# Side-chain swaps in a nanobody against a putative pre-16S rRNA nuclease

The target is a putative pre-16S rRNA nuclease from the Parcubacteria group.

Target sequence: MRVLGIDYGTKRIGVAIGDSEAKVAVPLATLEMKNVKLKMQNVVSEIVRIMKEEDIELVVMGQGGKGSMEAKVREFAQRLRKFVPVEIVDEHFTTVQVERAMKGYGKARKGIDKDAAAAALILQGWLDRLAKA

Starting nanobody, numbered sequentially along the chain: QVQLQESGGGLVQAGGSLRLSCAASGSVSNILRMGWYRQAPGKQRELVAAIYASGYTRYANSVKGRFTISRDNAANTVYLQMNSLKPEDTAVYYCNVWIQDSDYSVGQYWGQGTQVTVSS

Computed backbone of the complex, before any changes:
């Protein structure tokens, strides 16, 4: 099963891809939200495009901590749920943890940054729990 | 609870047609994906076709142009129209639905399977 990981942010959204058989998540992309009203439609459409190209069956999305971010994550998840099943997970990572993960991916260059690396950590945590089931 | 009722399988000659149906009942308010998998003896279960709540469809390459998936959202029912059937389409066909059980959980539910047999 191919799975997409999402680290939601109000300005940038990190995207990762993984496989439940290989049990490895890797950073894929960072999507930018440039206009508040147009960004939801454009970003959702881009995620749907990635889903079709990569045969994604499920989206795993980080909750983004507590308070107003949690509500924004839930709203974004509801928009995606028109197109794909979405699980929200209570996972978050410090800047240090993300930077360490970026070294493990070998390259923090060209299209791979800390937002995509954070998405990969979220997805890897989900894959690790799936393996123990 | 979720129950899936499959129907429409059987024996058919090569070149013939069958239509599979699967009705979902119970706690089915958020069905996001409905589909069909198949398993031939000694083989792994494989995706045949899926349809999302948006109407987006996906097909296995081996069935493209021959099979058509559709859904009736009011009846929570998925259909698979199988045309130009070949002996290699012989398998047990399983209905599969994905339900958004909560923000934190997506449930997968499976039918008991229906046999499709295509004779030469």
């Amino acid at each position: 099963m191919r799975v997409l990981g999402i680290d939601y942010g109000t300005k940038r959204i990190g995207v990762a891809i993984g496989d439940s058989e290989a049990k490895v998540a890797v950073p894929l992309a960072t999507l930018e939200m440039k206009n508040v009203k147009l960004k939801m439609q454009n970003v959702v459409s881009e995620i749907v495009r990635i889903m079709k190209e990569e045969d994604i069956e499920l989206v795993v999305m980080g909750q983004g901590g507590k308070g107003s971010m949690e509500a924004k994550v839930r709203e974004f998840a509801q928009r995606l749920r028109k197109f794909v099943p979405v699980e929200i997970v209570d996972e978050h990572f410090t800047t240090v943890q993300v930077e360490r993960a970026m070294k493990g991916y070998g390259k923090a260059r060209k299209g791979i940054d800390k937002d995509a690396a954070a998405a990969a950590l979220i997805l890897q945590g989900w894959l690790d729990r799936l393996a123990k089931a | 609870q979720v129950q899936l009722q499959e129907s429409g399988g059987g024996l058919v000659q090569a070149g013939g047609s069958l239509r599979l149906s699967c009705a979902a009942s119970g706690s089915v308010s958020n069905i996001l994906r409905m589909g069909w998998y198949r398993q031939a003896p000694g083989k792994q279960r494989e995706l045949v076709a899926a349809i999302y709540a948006s109407g987006y469809t996906r097909y296995a390459n081996s069935v493209k142009g021959r099979f058509t998936i559709s859904r009736d959202n009011a009846a929570n029912t998925v259909y698979l129209q199988m045309n130009s059937l070949k002996p290699e389409d012989t398998a047990v066909y399983y209905c599969n639905v994905w339900i958004q059980d909560s923000d934190y959980s997506v449930g997968q539910y499976w039918g008991q399977g229906t046999q499709v047999t295509v004779s030469s």

All structures and outcomes described here are model predictions, untested by experiment.

## CDR3 and CDR1

The first mutant carried Q108→L in the binder's CDR3, where the glutamine only grazed target M1. By the model, it was less likely to bind than the starting design, which remained the reference, the best design so far. No reliable pose emerged, and so faint an original contact does not explain why.

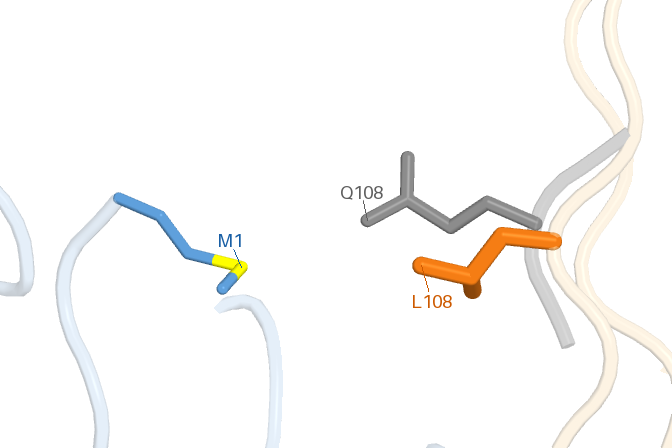
Q108→L near target M1, overlaid on the earlier pose, with the old side chain gray, the new one orange and target residues blue. Only one of the repeated predictions is pictured each time, with dashes for its possible hydrogen bonds; the text follows the consensus of the predictions, so the two can differ.

In CDR1, L32→I replaced a leucine resting on target P85. The model judged this mutant more likely to bind, and it became the reference. Isoleucine touched both V84 and P85 of the target, so its branching near the backbone may fit this nonpolar patch better. Elsewhere, binder S54 and Y104 gained hydrogen bonds, while V106 lost one.

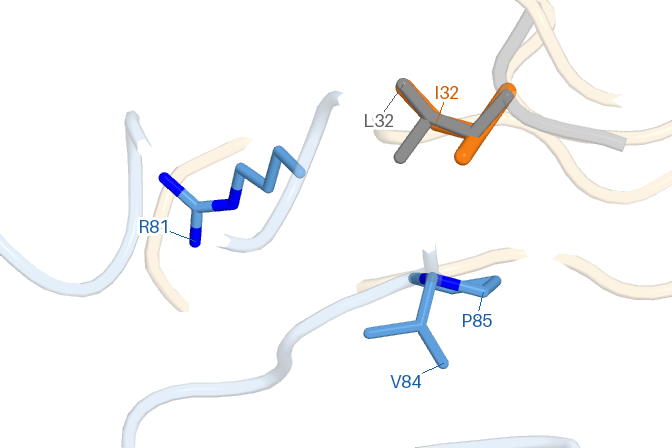
L32→I beside target R81, V84 and P85.

Y104→K removed a CDR3 tyrosine that lay against target Q63 and I88 and hydrogen-bonded to E70. Binding became far less likely in the model, which found no convincing pose. Lysine could in principle pair with E70, but it lacks the ring's broad surface and may have been repelled by target R74.

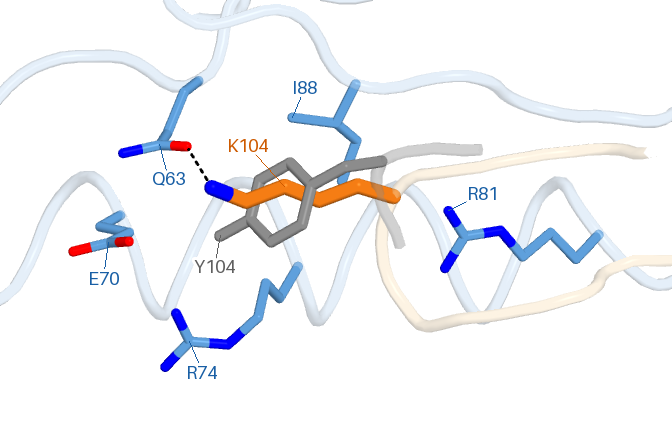
Y104→K among target Q63, E70, R74, R81 and I88.

Next door, D103→E lengthened an aspartate that formed salt bridges with target R74 and R81 and a backbone-to-backbone hydrogen bond with I88. This mutant was predicted to be less likely to bind. Glutamate kept the bridge to R74 but lost the one to R81, and the backbone bond with I88 passed to binder Y104. The charge was unchanged, so the extra length probably disturbed the loop's alignment.

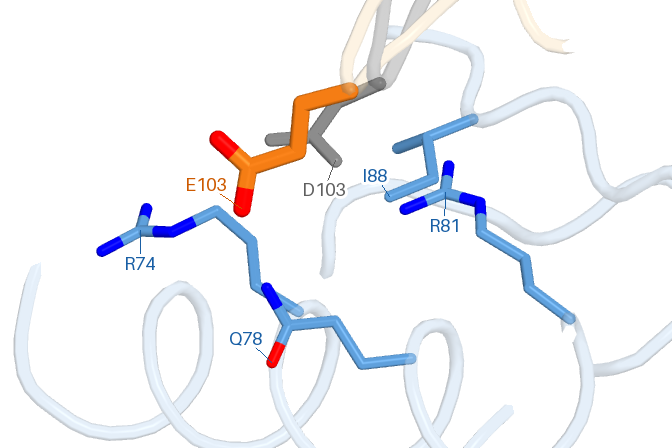
D103→E with target R74, Q78, R81 and I88.

## CDR2 and the middle of CDR3

The CDR2 swap Y56→R replaced a tyrosine leaning on target K52. The modelled chance of binding rose, and the arginine was carried forward alongside I32. It formed salt bridges with target D55 and E57, suggesting that this acidic loop welcomes a long, positive side chain. The pose also shifted: binder R33 and Y37 let go of target E57, framework residue Y37 bonded to target E21 instead, and binder Y52 settled against E57.

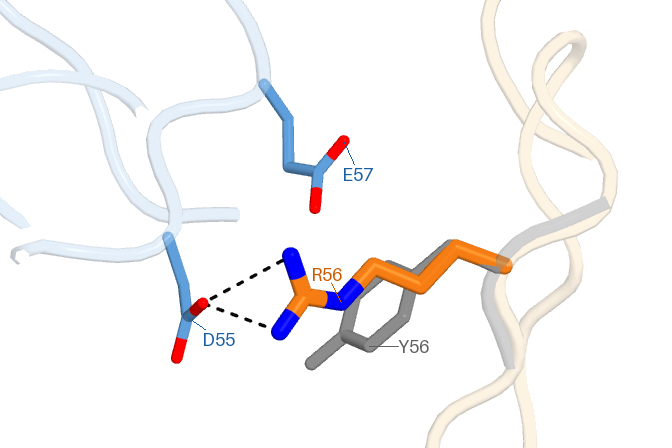
Y56→R with target D55 and E57, the old binder overlaid on the new pose.

Y104→K was then tried on this new reference, in which the tyrosine hydrogen-bonded to target R74 and rested on I88. The model rated the mutant less likely to bind. This time a pose was found, with lysine touching target I88 and hydrogen-bonding to Q63. Its positive charge sat close to R74, however, and that repulsion plausibly outweighed the new bond.

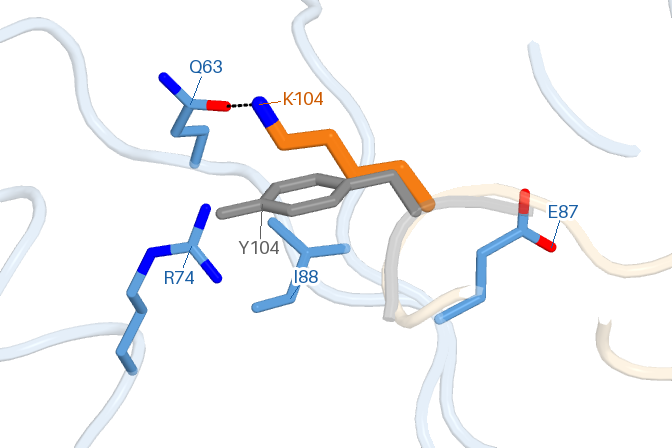
Y104→K with target Q63, R74, E87 and I88.

Y104→P put proline in place of the same tyrosine, the partner of target R74 and I88. The result was much less likely to bind, by the model, and had no dependable pose. Proline lacks a backbone NH and restricts the chain's shape, so it may have distorted the stretch where binder D103 pairs with the target's strand, besides giving up the ring.

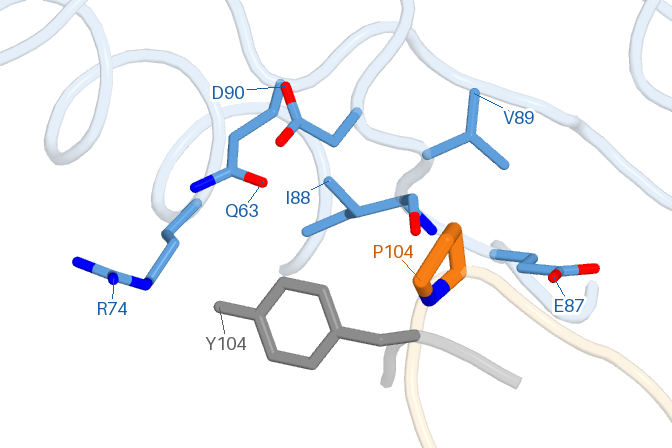
Y104→P overlaid on the earlier pose, near target Q63, R74 and E87 through D90.

S105→D changed a CDR3 serine that just brushed target E87. The predicted likelihood of binding fell. Aspartate made equally little contact, and binder D103 lost its backbone hydrogen bond to target R81. Placing one acid near another may be unfavorable, though the contacts give little evidence for it.

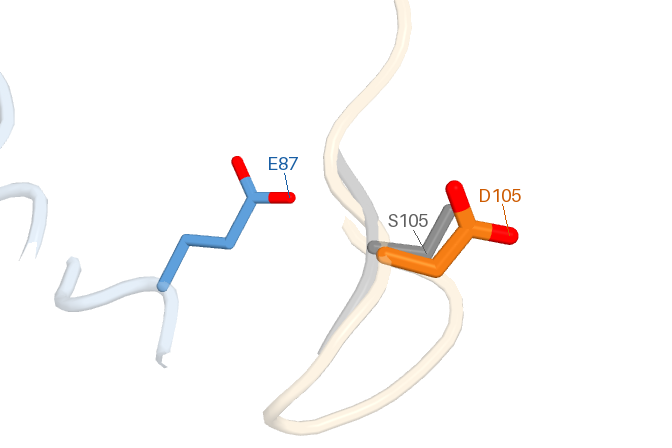
S105→D next to target E87.

Back in CDR2, R56→F exchanged the arginine that bridged target D55 and E57 for an aromatic ring. The model found this mutant less likely to bind. Phenylalanine lay against target K52 and F83, and the pose moved toward the earlier arrangement, with binder R33 and Y37 returning to target E57. As with the original tyrosine, ring packing seemed to be worth less here than arginine's polar contacts.

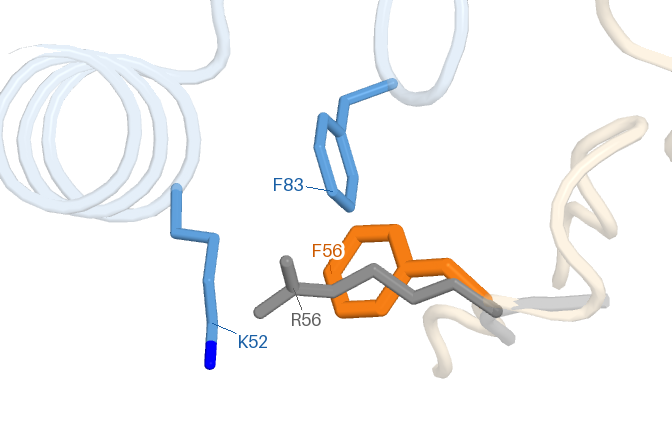
R56→F with target K52 and F83, the old binder overlaid on the new pose.

## The nonpolar contacts of CDR3 and CDR1

V106→Y enlarged a CDR3 valine that nestled against target L58 and E87. Computed prospects of binding dropped sharply. The model could not place the binder with confidence, perhaps because the space against these strand residues is too tight for a ring.

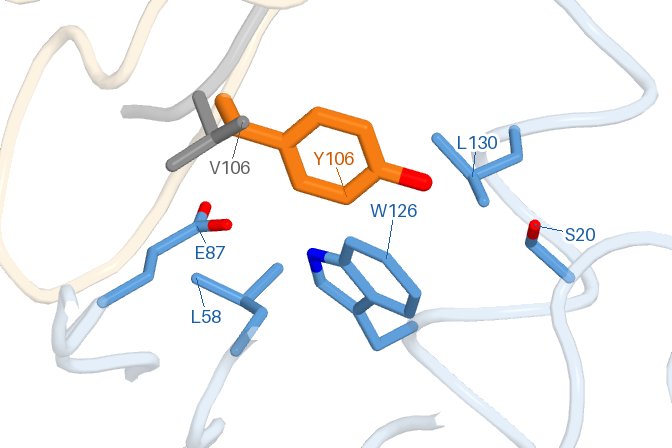
V106→Y overlaid on the earlier pose, with target S20, L58, E87, W126 and L130.

W98→Y shrank a CDR3 tryptophan that spanned target M1, S20, W126 and L130. By the model, binding was less likely. Tyrosine still reached M1 and L130 but no longer S20 or W126. This largely nonpolar surface appears to need the width of tryptophan's double ring, in contrast to the compact site at binder position 106.

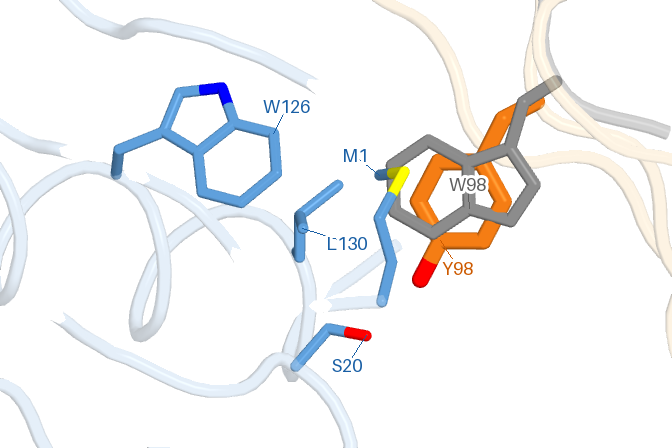
W98→Y against target M1, S20, W126 and L130.

I32→K introduced a charge in CDR1, where isoleucine sat on target P85. The mutant was far less likely to bind, according to the model. Lysine still touched P85, but binder Y37 lost target E21 and binder W98 lost target S20, while contacts formed around target I56 and E57. A positive charge near a nonpolar patch and target R81 may have been costly, although the contacts alone do not account for so large a drop.

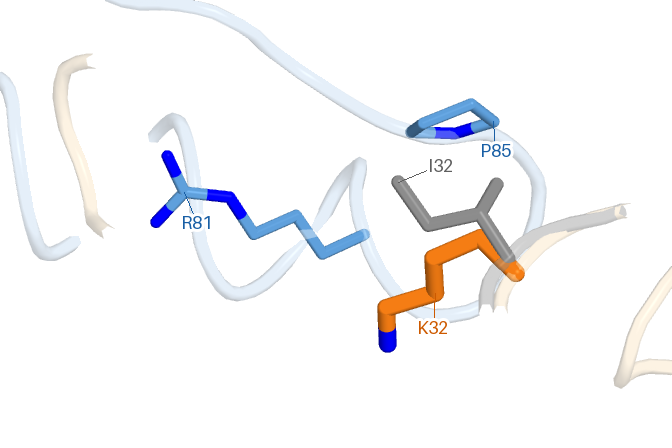
I32→K with target R81 and P85, the old binder overlaid on the new pose.

## Around target E57 and L58

In CDR2, Y52→M replaced a tyrosine lying against target E57. The model scored the mutant as more likely to bind, making it the reference. Methionine kept that contact and also reached target P85. Binder R33 regained its salt bridge with target E57, and binder R56 hydrogen-bonded to the backbone of target I56. A slimmer, flexible side chain probably fitted between E57 and P85 while leaving room for the arginines.

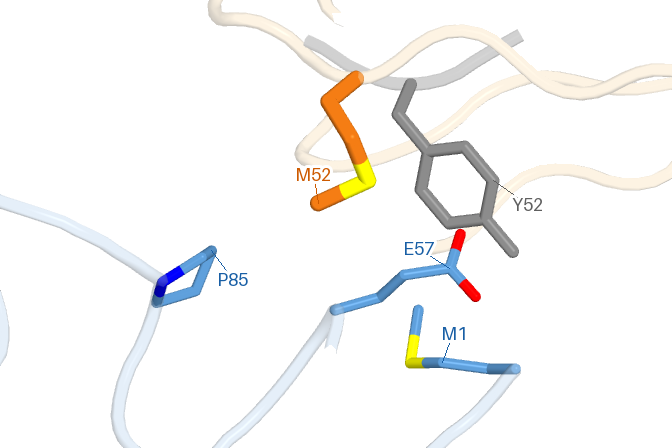
Y52→M with target M1, E57 and P85.

R56→L removed the arginine whose contact was now that hydrogen bond to the backbone of target I56. Binding was predicted to be less likely. Leucine found no lasting partner on the target, presumably because it is shorter and its side chain cannot donate a hydrogen bond. Arginine had thus fared better here than tyrosine, phenylalanine or leucine.

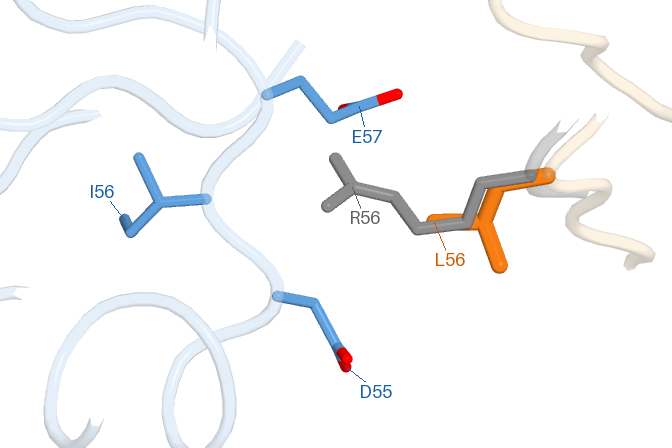
R56→L near target D55, I56 and E57.

V106→E put an acid in place of the CDR3 valine, which packed against target L58 and E87 and hydrogen-bonded to E87 through its backbone. The model considered this mutant much less likely to bind. No trustworthy pose remained. Glutamate would probably press a charge against nonpolar L58 and next to the like charge of E87; together with the tyrosine result, this points to a small, nonpolar site.

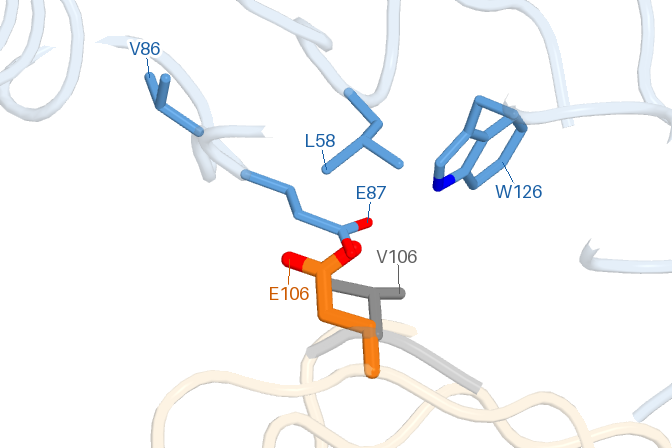
V106→E overlaid on the earlier pose, with target L58, V86, E87 and W126.

A50→G trimmed a CDR2 alanine that scarcely reached target E57. The mutant was about as likely to bind as the reference, by the model, and the swap was not kept. Glycine made no persistent contact, so the methyl group apparently contributed little.

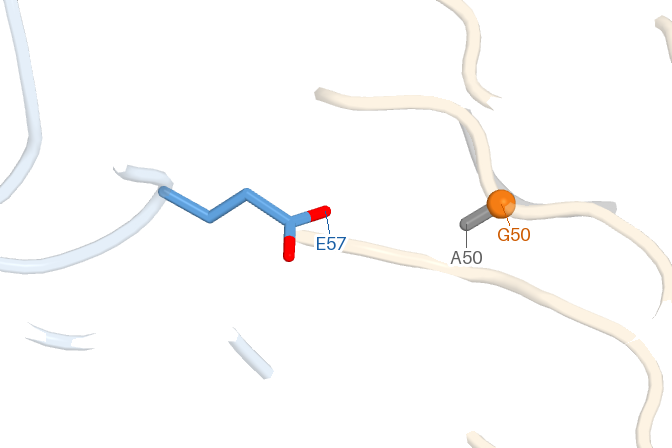
A50→G near target E57.

R58→W replaced a CDR2 arginine that formed salt bridges with target D55 and E57 while lying against the like-charged target R2. The modelled likelihood of binding fell steeply. No credible pose was found. Any relief from repulsion by R2 was probably outweighed by losing the salt bridges and adding a bulky ring.

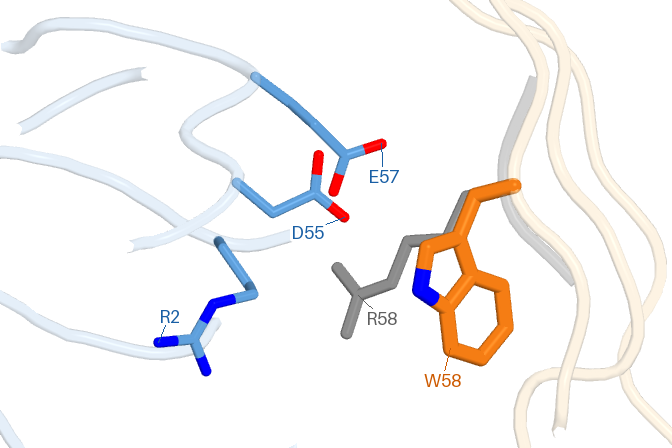
R58→W overlaid on the earlier pose, with target R2, D55 and E57.

## The resulting interface

The best design overall carried L32→I + Y52→M + Y56→R. By the model, it was far more likely to bind than the starting nanobody, and its interface was predicted with confidence.

Final sequence: QVQLQESGGGLVQAGGSLRLSCAASGSVSNIIRMGWYRQAPGKQRELVAAIMASGRTRYANSVKGRFTISRDNAANTVYLQMNSLKPEDTAVYYCNVWIQDSDYSVGQYWGQGTQVTVSS

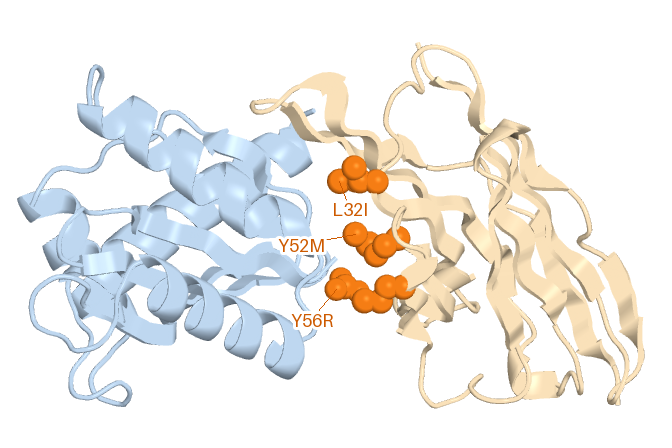
The whole final complex, with the target pale blue, the binder pale orange and the side chains that differ from the start as orange spheres.

## What this target wants from a binder

The predictions favor positive side chains facing the target's acidic D55–E57 loop. Binder R58 and R33 supplied the salt bridges, while R56 reached the loop's backbone. Uncharged replacements fared worse at 56 and 58; R33 itself was never varied.

On the nonpolar surfaces, the model favors a close match in size: isoleucine at 32 and methionine at 52 against target P85, tryptophan at 98 across target M1, W126 and L130, and valine at 106 against target L58. Along the target's V86–I88 strand, it favors a short acid at 103, which pairs with target R81, and tyrosine at 104, resting on target I88.

The swaps to avoid, on these predictions, are lysine at 32 or 104, proline at 104, a longer acid at 103, a smaller ring at 98, and bulk or negative charge at 106. Lightly touching positions were not necessarily free to change: glycine at 50 was tolerated, but aspartate at 105 and leucine at 108 both lowered the predicted chance of binding.